# A nanobody against tubulin-specific chaperone A

A glutamate stands out on one helical face of tubulin-specific chaperone A from Trebouxiaceae, carrying a charge amid alanines, leucines and a proline. The starting nanobody is modelled directly over it. Every structure and binding outcome here comes from computation, and none has been measured.

Target sequence: MADQEIRQVKIKTGSVRRLAKELALYEKEREAEQAKVDRLKADGAEIHDLKHAENVLAEASMMIPDTRQRLQAALGDLKYLVAEVEDNPDVIASEEFAAAKAIIAEMEPLFQ

Starting nanobody: EVQLVESGGGLVQAGGSLRLSCVASGITNELFLMAWYRQPPGNERDWVATIMAGRTTYADSVKGRFTVSRDNAKNTLYLQMNSLEPEDTATYYCWDLMNDIWGQGTLVTVSS

Here is the predicted structure of the unmutated complex.
């Protein structure tokens, strides 16, 4: 029944979208923390303050590879499901299927 | 409440250029996860380009001709379209993936 398949497409699309948001937020944080570290160095800040900022930068930097790997896995999961259900006319007519196809096209270049 | 308004569409001759704008209002995430899509007349909405943090990606059909940029001070996402072809005729939409908000679209018509 198409309702189950449409629900699964929606769920897996949501997982990809959530991980894409997380990755973007970590990258934004890393950029901001890098700028802070660069500014503290230029201003000759005390070593304790610089070390603290560098620790925060390191934490943000470490989260990115893990989140990227999880996004890649979620994307693979969604692509597999889309391939399994693409011969069902009721599923391919759904907004959920269209959203899945869109996020796949958008995210796939990140892993080429 | 986030709203997206596209502008800059119009009629242009093949080989010409156009720059689209997408102005974001309301609470935003500094345009860190945004995309351009287009819908040719009578067809499905196709992915064009994405900006994720500092990274930009493009559909193969527009690589080398289209460039995404942003101006966070103006809360504006841009799509510079060069070497336009009749196949680029479509309504162009911007999409904020963080908030899952679409703009209303701006029509681009490329005549031969």
């Amino acid at each position: 029944m198409a309702d189950q398949e449409i629900r699964q497409v929606k769920i897996k699309t949501g997982s990809v979208r959530r991980l894409a948001k997380e990755l973007a937020l970590y990258e934004k944080e890393r950029e901001a923390e890098q700028a802070k570290v660069d500014r503290l160095k230029a201003d000759g800040a005390e070593i304790h303050d610089l070390k603290h900022a560098e620790n925060v930068l390191a934490e943000a930097s470490m989260m990115i590879p893990d989140t990227r790997q999880r996004l890649q896995a979620a994307l693979g999961d969604l692509k597999y499901l889309v391939a399994e259900v693409e011969d069902n006319p009721d599923v391919i007519a759904s907004e959920e299927f269209a959203a899945a196809k869109a996020i796949i096209a958008e995210m796939e270049p990140l892993f080429q | 409440e986030v709203q997206l308004v596209e502008s800059g569409g119009g009629l242009v001759q093949a080989g010409g250029s156009l720059r689209l704008s997408c102005v974001a209002s309301g609470i935003t995430n500094e345009l860190f996860l945004m995309a351009w899509y287009r819908q040719p007349p009578g067809n499905e909405r196709d992915w064009v380009a994405t900006i994720m943090a500092g990274r930009t990606t493009y559909a193969d059909s527009v690589k080398g001709r289209f460039t995404v940029s942003r101006d966070n001070a103006k809360n504006t996402l841009y799509l510079q379209m060069n070497s336009l072809e009749p196949e680029d005729t479509a309504t162009y939409y911007c999409w904020d993936l963080m908030n899952d908000i679409w703009g209303q679209g701006t029509l681009v018509t490329v005549s031969s």

That glutamate is target E106, which hydrogen-bonds to nanobody Y37 in the framework and T50 in CDR2. Below, target residues are labelled as such, and all others belong to the nanobody. Each round modifies the current lead, initially the starting design.

## Round 1: F32L+L33F+G54H

In CDR1, F32 rests on target K28 and L33 on target A20, K21 and A24; G54 in CDR2 has no stable partner. The variant scores far below the current lead. No reliable pose emerges, so the cause is unclear, though F33 may crowd the helix.

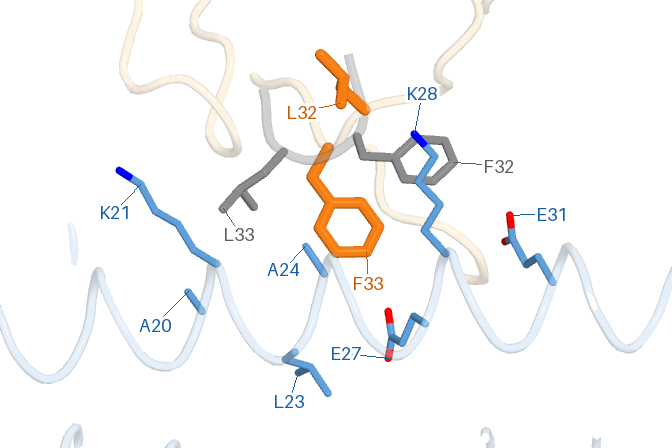
L33F and F32L near target A20, K21, A24 and K28, with old side chains gray, new ones orange and target residues blue. Each close-up shows one of several predicted models, with close polar atoms joined by dashes; the text goes by what most predictions agree on, which may be fewer bonds.

## Round 2: F32T+A53K+G54S

These substitutions replace the ring against target K28, the CDR2 alanine against target E27 and the free glycine. Predicted binding is greatly reduced. Lysine might seem a natural partner for target E27, but the complex is too uncertain to show a pairing or explain the loss.

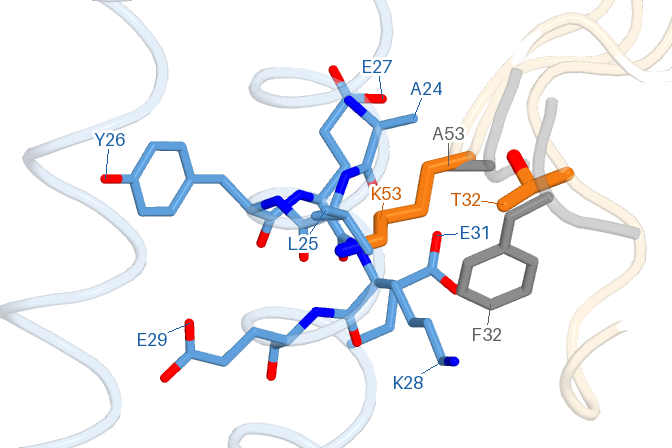
F32T and A53K, overlaid on the earlier pose near target E27 and K28.

## Round 3: F32Y+R55S

F32 touches target K28, while R55 in CDR2 sits near the similarly charged target R68. This pair scores below the current lead. Y32 keeps the lysine contact and hydrogen-bonds to target E31, W95 in CDR3 reaches target E106, and S55 has no lasting contact. These apparently favorable changes do not explain the decline.

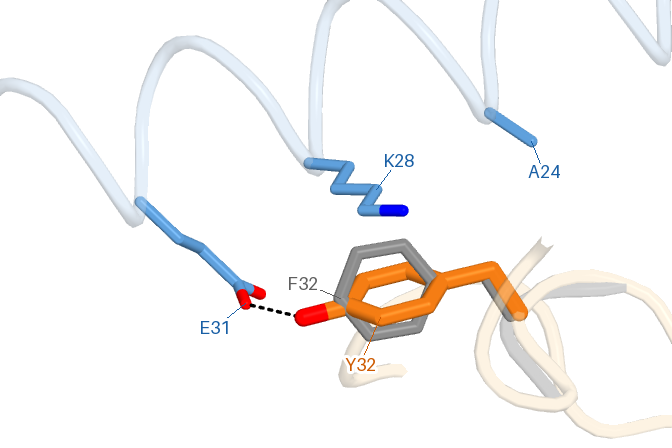
F32Y beside target A24, K28 and E31.

## Round 4: F32E+L33Y+L97I

F32 and L33 cover the target helix from A20 to K28, and L97 in CDR3 grazes target R17, K21, E106 and M107. Predicted binding falls sharply. The nanobody adopts a different pose, with Y33 on target E54, N55 and A58, I97 on target A58 and M62, and E32 disengaged. Added charge and bulk in CDR1 may disfavor the original fit.

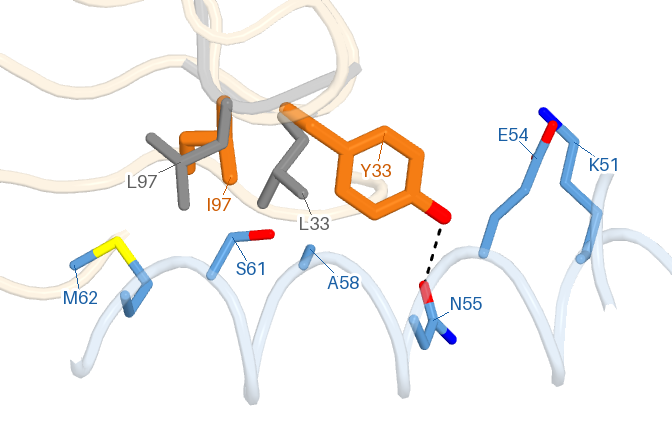
L33Y and L97I near target E54, N55, A58 and M62, with the old binder overlaid on the new pose.

## Round 5: M52F+A53V+G54S

Within CDR2, M52 lies on target L23, A24 and L110, A53 meets target E27, and G54 is free. The variant scores above the starting design and becomes the current lead.

F52 keeps methionine's partners and adds target A20, while V53 spreads across target A24, E27 and K28. S54 hydrogen-bonds to target E31, and R55 gains a salt bridge to target E27. Fuller packing of the nonpolar patch, with polar bonds at its rim, probably helps, though no single substitution can take the credit.

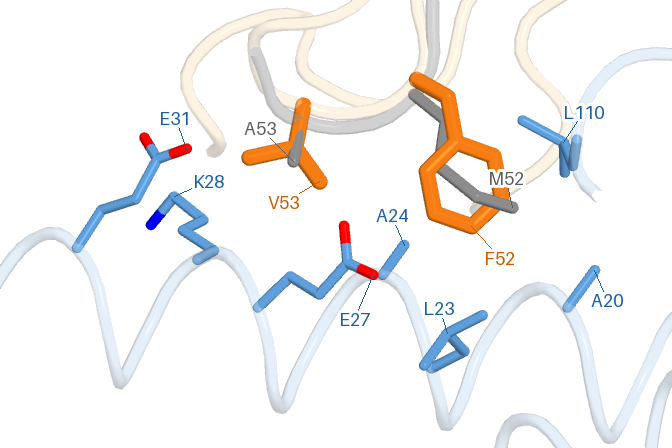
M52F and A53V among target A20, L23, A24, E27 and L110.

## Round 6: L33R+S54G+T57Y

L33 now contacts target K21 and A24, S54 bonds to target E31, and T57 in CDR2 leans on target P109. Predicted binding is much reduced, and no dependable pose remains. Placing a long, positive arginine beside target K21 is one plausible cause.

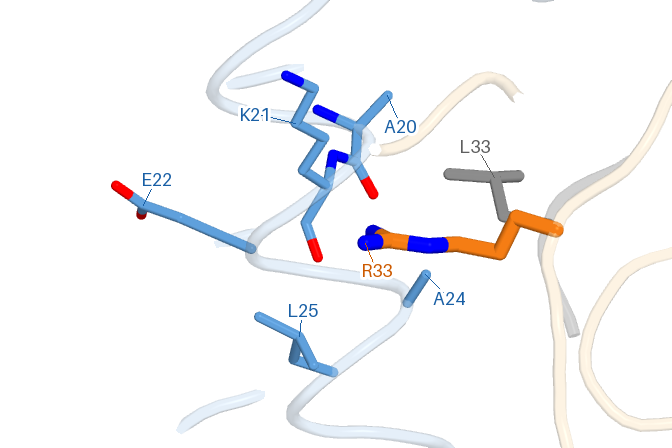
L33R, overlaid on the earlier pose near target A20, K21 and A24.

## Round 7: E30D+F52L+S54D

E30 in CDR1 touches target K28, F52 covers the nonpolar patch, and S54 bonds to target E31. The result scores far below the current lead. D30 disengages, L52 loses target A20 and L110, and D54 puts a negative charge near target E31. Thinner packing and repulsion likely combine.

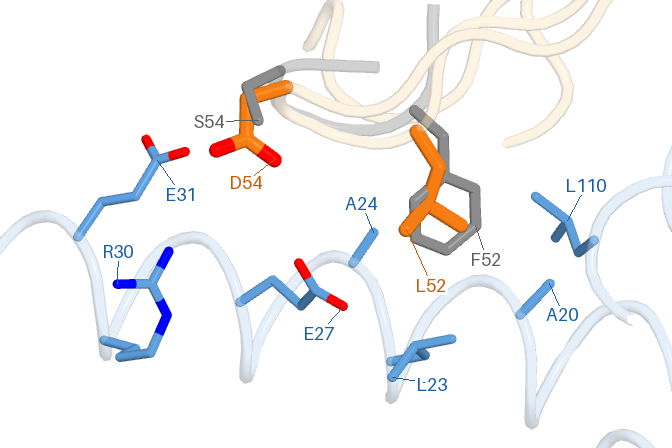
F52L and S54D near target A20, L23, A24, E31 and L110.

## Round 8: F32W+R55E+L97R

F32 spans target A24, L25 and K28, R55 pairs with target E27, and L97 lies against target R17. A large reduction in predicted binding follows. W32 shifts to target K28 and E31, and E55 trades the salt bridge for contact with target L110. R97 pairs with target E106 but approaches the positive target R17. W47, V53 and S54 each lose a contact, suggesting a wider disturbance.

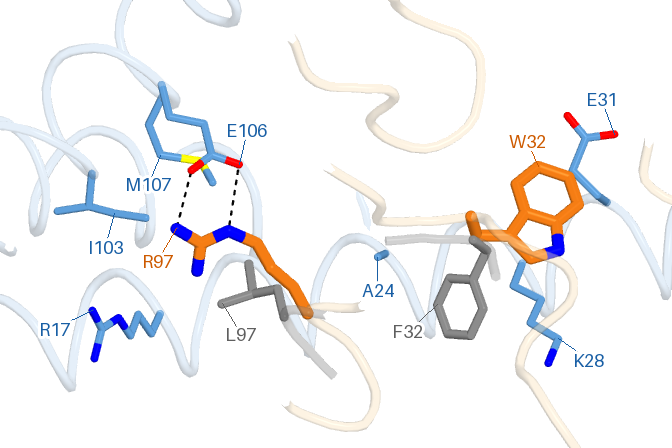
L97R and F32W with target R17, K28, E31 and E106.

## Round 9: F32L+N99R

F32 covers target A24, L25 and K28, whereas N99 in CDR3 has no steady partner. Predicted binding is reduced. L32 retains only target K28, V53 loses that same lysine, and R99 stays unengaged. Either the smaller footprint or the extra positive charge could be responsible.

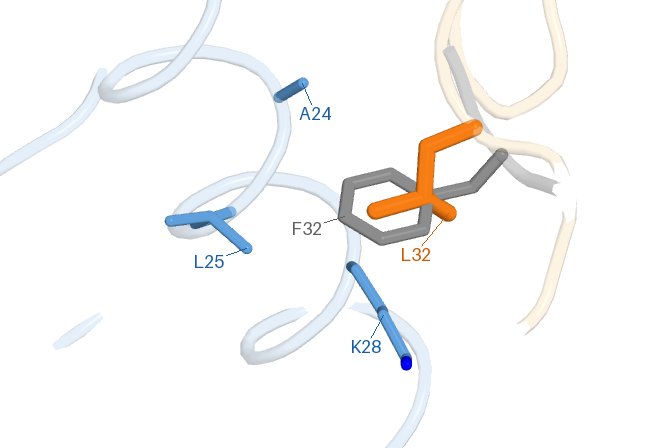
F32L beside target A24, L25 and K28.

## Round 10: E30G+T50Y+T57S

E30 contacts target K28, T50 hydrogen-bonds to target E106, and T57 touches target P109. This combination scores far below the current lead and yields no trustworthy pose. Tyrosine may be too large for threonine's place beside the central glutamate.

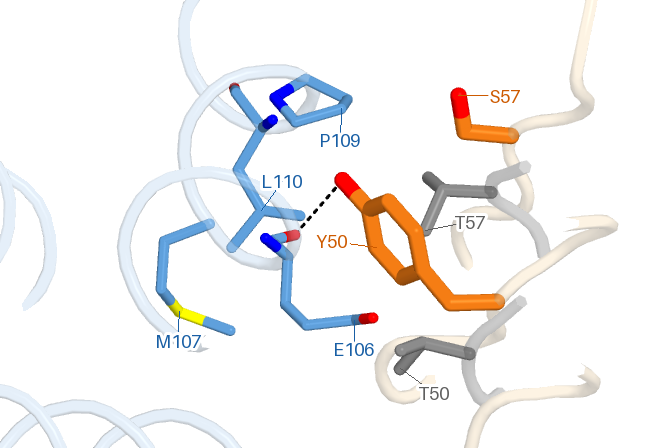
T50Y and T57S near target E106, M107, P109 and L110.

## Round 11: L33V+D100E

L33 sits on target K21 and A24, while D100 in CDR3 makes no consistent contact. Predicted binding is improved, and both substitutions enter the current lead.

E100 forms salt bridges with target R17 and K21, while V33 only brushes target A24 and E106. F52 adds target M107, and M98 gains a backbone hydrogen bond with target K21, although S54 loses its bond and W95 leaves target R17. Glutamate's extra methylene plausibly brings its charge within reach of the basic pair, but the smaller V33 may also contribute.

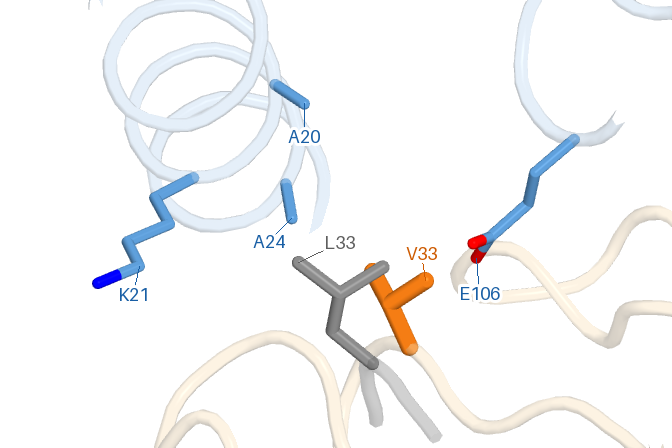
L33V among target A20, K21, A24 and E106.

## Round 12: V33F+S54T+L97K

V33 grazes target A24 and E106, S54 skims target E31, and L97 rests on target R17. The variant scores far below the current lead. F33 contacts target A20, A24 and M107, T54 touches target E31, and K97 pairs with target E106. Meanwhile, F52 loses target M107 and Y37 loses target A102, so the new contacts may displace more useful ones.

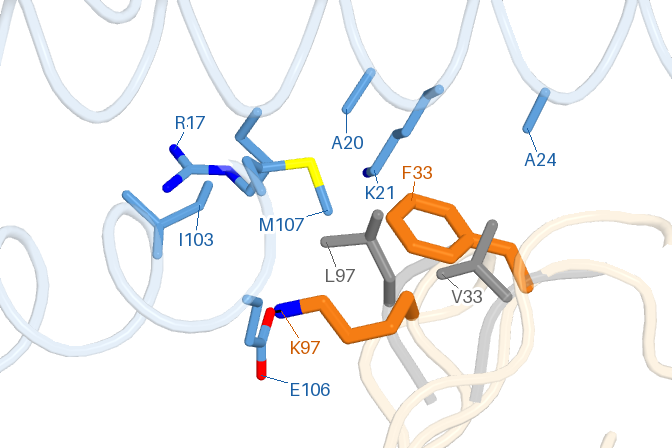
V33F and L97K near target R17, A20, A24, E106 and M107.

## Round 13: F32L+V33L+R55I

F32 lies across target A24, L25 and K28, V33 makes only glancing contact, and R55 bridges to target E27. Predicted binding is essentially unchanged, so the current lead stays. L32 keeps target K28, L33 reaches target A20, and I55 hardly meets target L110. New bonds from E30 to target K28 and from S54 to target E31 may offset the losses.

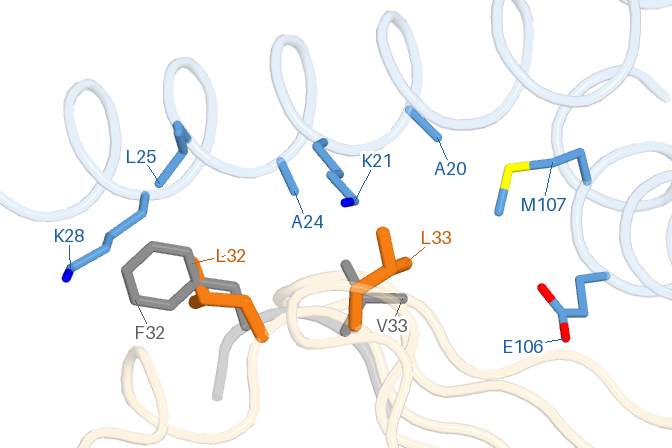
F32L and V33L near target A20, A24, L25 and K28.

## Round 14: F52W+V53R+M98E

F52 occupies the nonpolar patch, V53 contacts target A24, E27 and K28, and M98 in CDR3 lies along target K21 and L25. Predicted binding drops steeply. Without a credible pose, the reason is tentative: a larger ring and new charges may disrupt these packing sites.

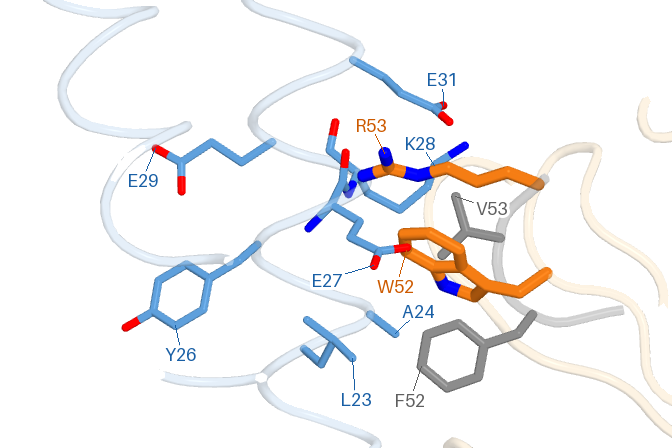
F52W and V53R, overlaid on the earlier pose near target L23, A24, E27 and K28.

## Round 15: F32L+R55I+L97H

F32 touches target A24, L25 and K28, R55 pairs with target E27, and L97 meets target R17. This variant scores below the current lead. L32 and I55 behave as in round 13, while H97 moves to target I103 and hydrogen-bonds to target E106. E100 loses its salt bridge to target R17. Histidine is the likelier cause, although position 33 also differs between these rounds.

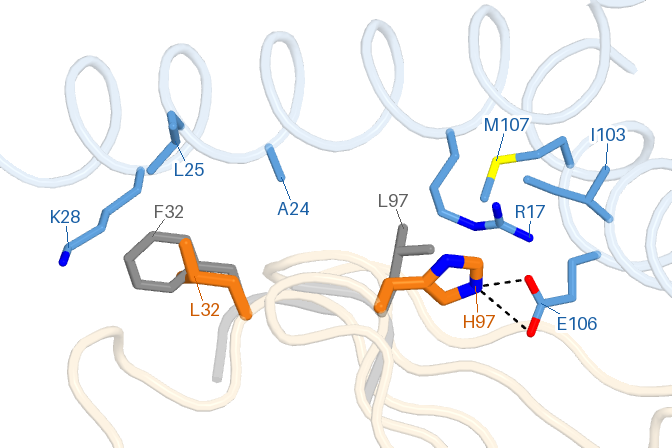
L97H and F32L with target R17, K28, I103 and E106.

## Round 16: A35N+F52D+M98F

A35 in CDR1 lightly touches target E106, F52 covers the nonpolar patch, and M98 holds target K21 and L25. Predicted binding is greatly reduced. N35 hydrogen-bonds to target E106, but D52 gives up the patch and sits near the negative target E27. F98 retains only target L25, and E100 loses its bridge to target R17. Lost hydrophobic packing probably outweighs the added bond.

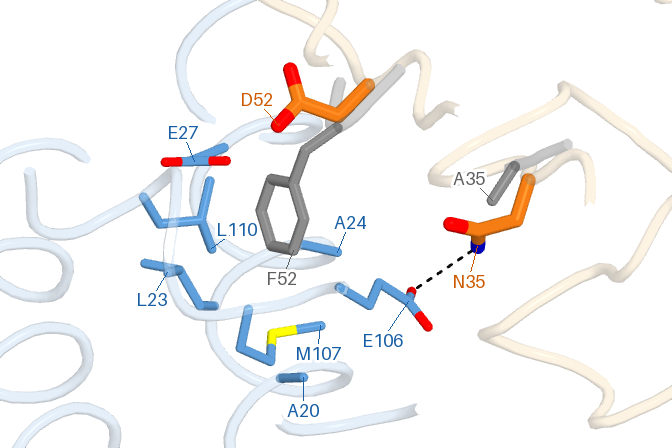
F52D and A35N near target L23, E27, E106 and L110.

## Round 17: E30D+F32L+R55T

E30 just brushes target L25, F32 spans target A24, L25 and K28, and R55 pairs with target E27 while lying near target R68. The variant scores above the current lead and replaces it.

D30 forms a salt bridge with target K28, against which L32 also packs. T55 only grazes target L110, shedding both the salt bridge and the nearby like charge. S54 regains target E31, and W95 regains target R17. Better charge pairing at the rim may explain the gain. F32L also appears in unchanged and poorer variants, so it cannot be credited alone.

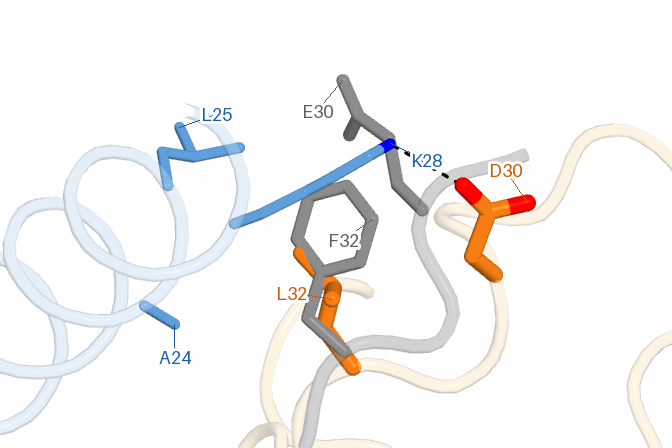
F32L and E30D beside target A24, L25 and K28.

## Round 18: F52L+S54G+N99R

F52 contacts target A20, L23, A24, M107 and L110, S54 bonds to target E31, and N99 is free. Predicted binding is reduced. L52 keeps only target A24, G54 loses the hydrogen bond, and R99 finds no partner. As in round 7, leucine seems unable to cover the patch as the ring does.

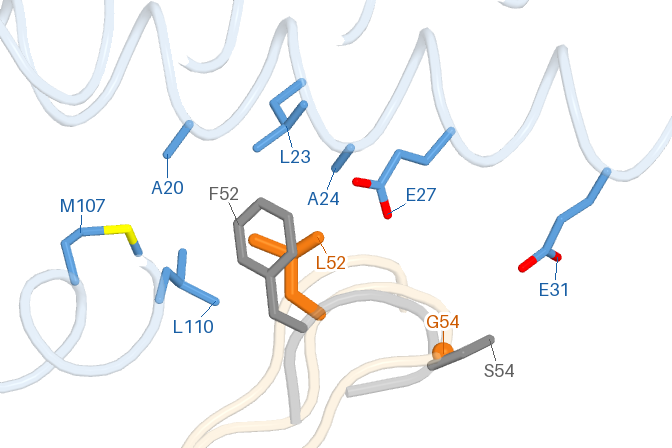
F52L and S54G near target A20, L23, A24, E31, M107 and L110.

## The resulting design

The best design comes from round 17 and scores far above the start. It carries E30D+F32L+L33V+M52F+A53V+G54S+R55T+D100E, and its interface is predicted with confidence.

Final nanobody: EVQLVESGGGLVQAGGSLRLSCVASGITNDLLVMAWYRQPPGNERDWVATIFVSTTTYADSVKGRFTVSRDNAKNTLYLQMNSLEPEDTATYYCWDLMNEIWGQGTLVTVSS

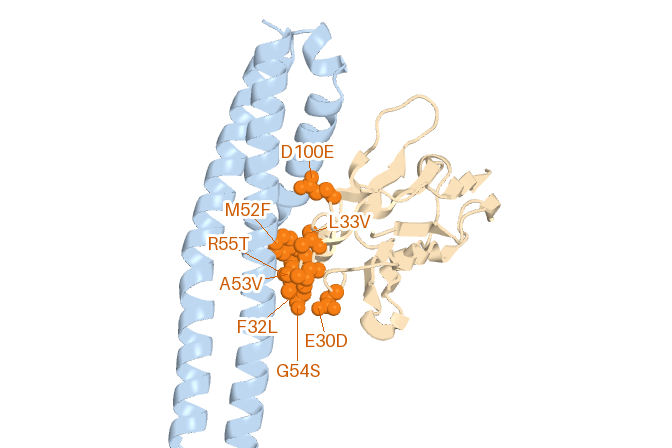
The final complex, with the target pale blue, the nanobody pale orange and side chains that differ from the start as orange spheres.

## What this target wants

The predictions favor a hydrophobic center with matched polar edges, though these preferences are inferred from grouped substitutions. Phenylalanine at 52 covers target A20, L23, A24, M107 and L110, with a compact valine beside it at 53. Glutamate at 100 reaches target R17 and K21, aspartate at 30 pairs with target K28, and serine at 54 bonds to target E31. Position 32 accommodates leucine or phenylalanine, depending on the accompanying residues.

Every lead retains Y37, W47, T50 and W95 around target E106, T57 on target P109, and M98 along target K21 and L25.

The predictions disfavor variants with aromatics or arginine at 33, tyrosine at 50, or leucine, aspartate or tryptophan at 52. They also disfavor those that replace L97 with arginine, lysine or histidine. Each of these gains a bond to target E106 while established contacts disappear, so a new bond should be weighed against what the rest of the interface gives up.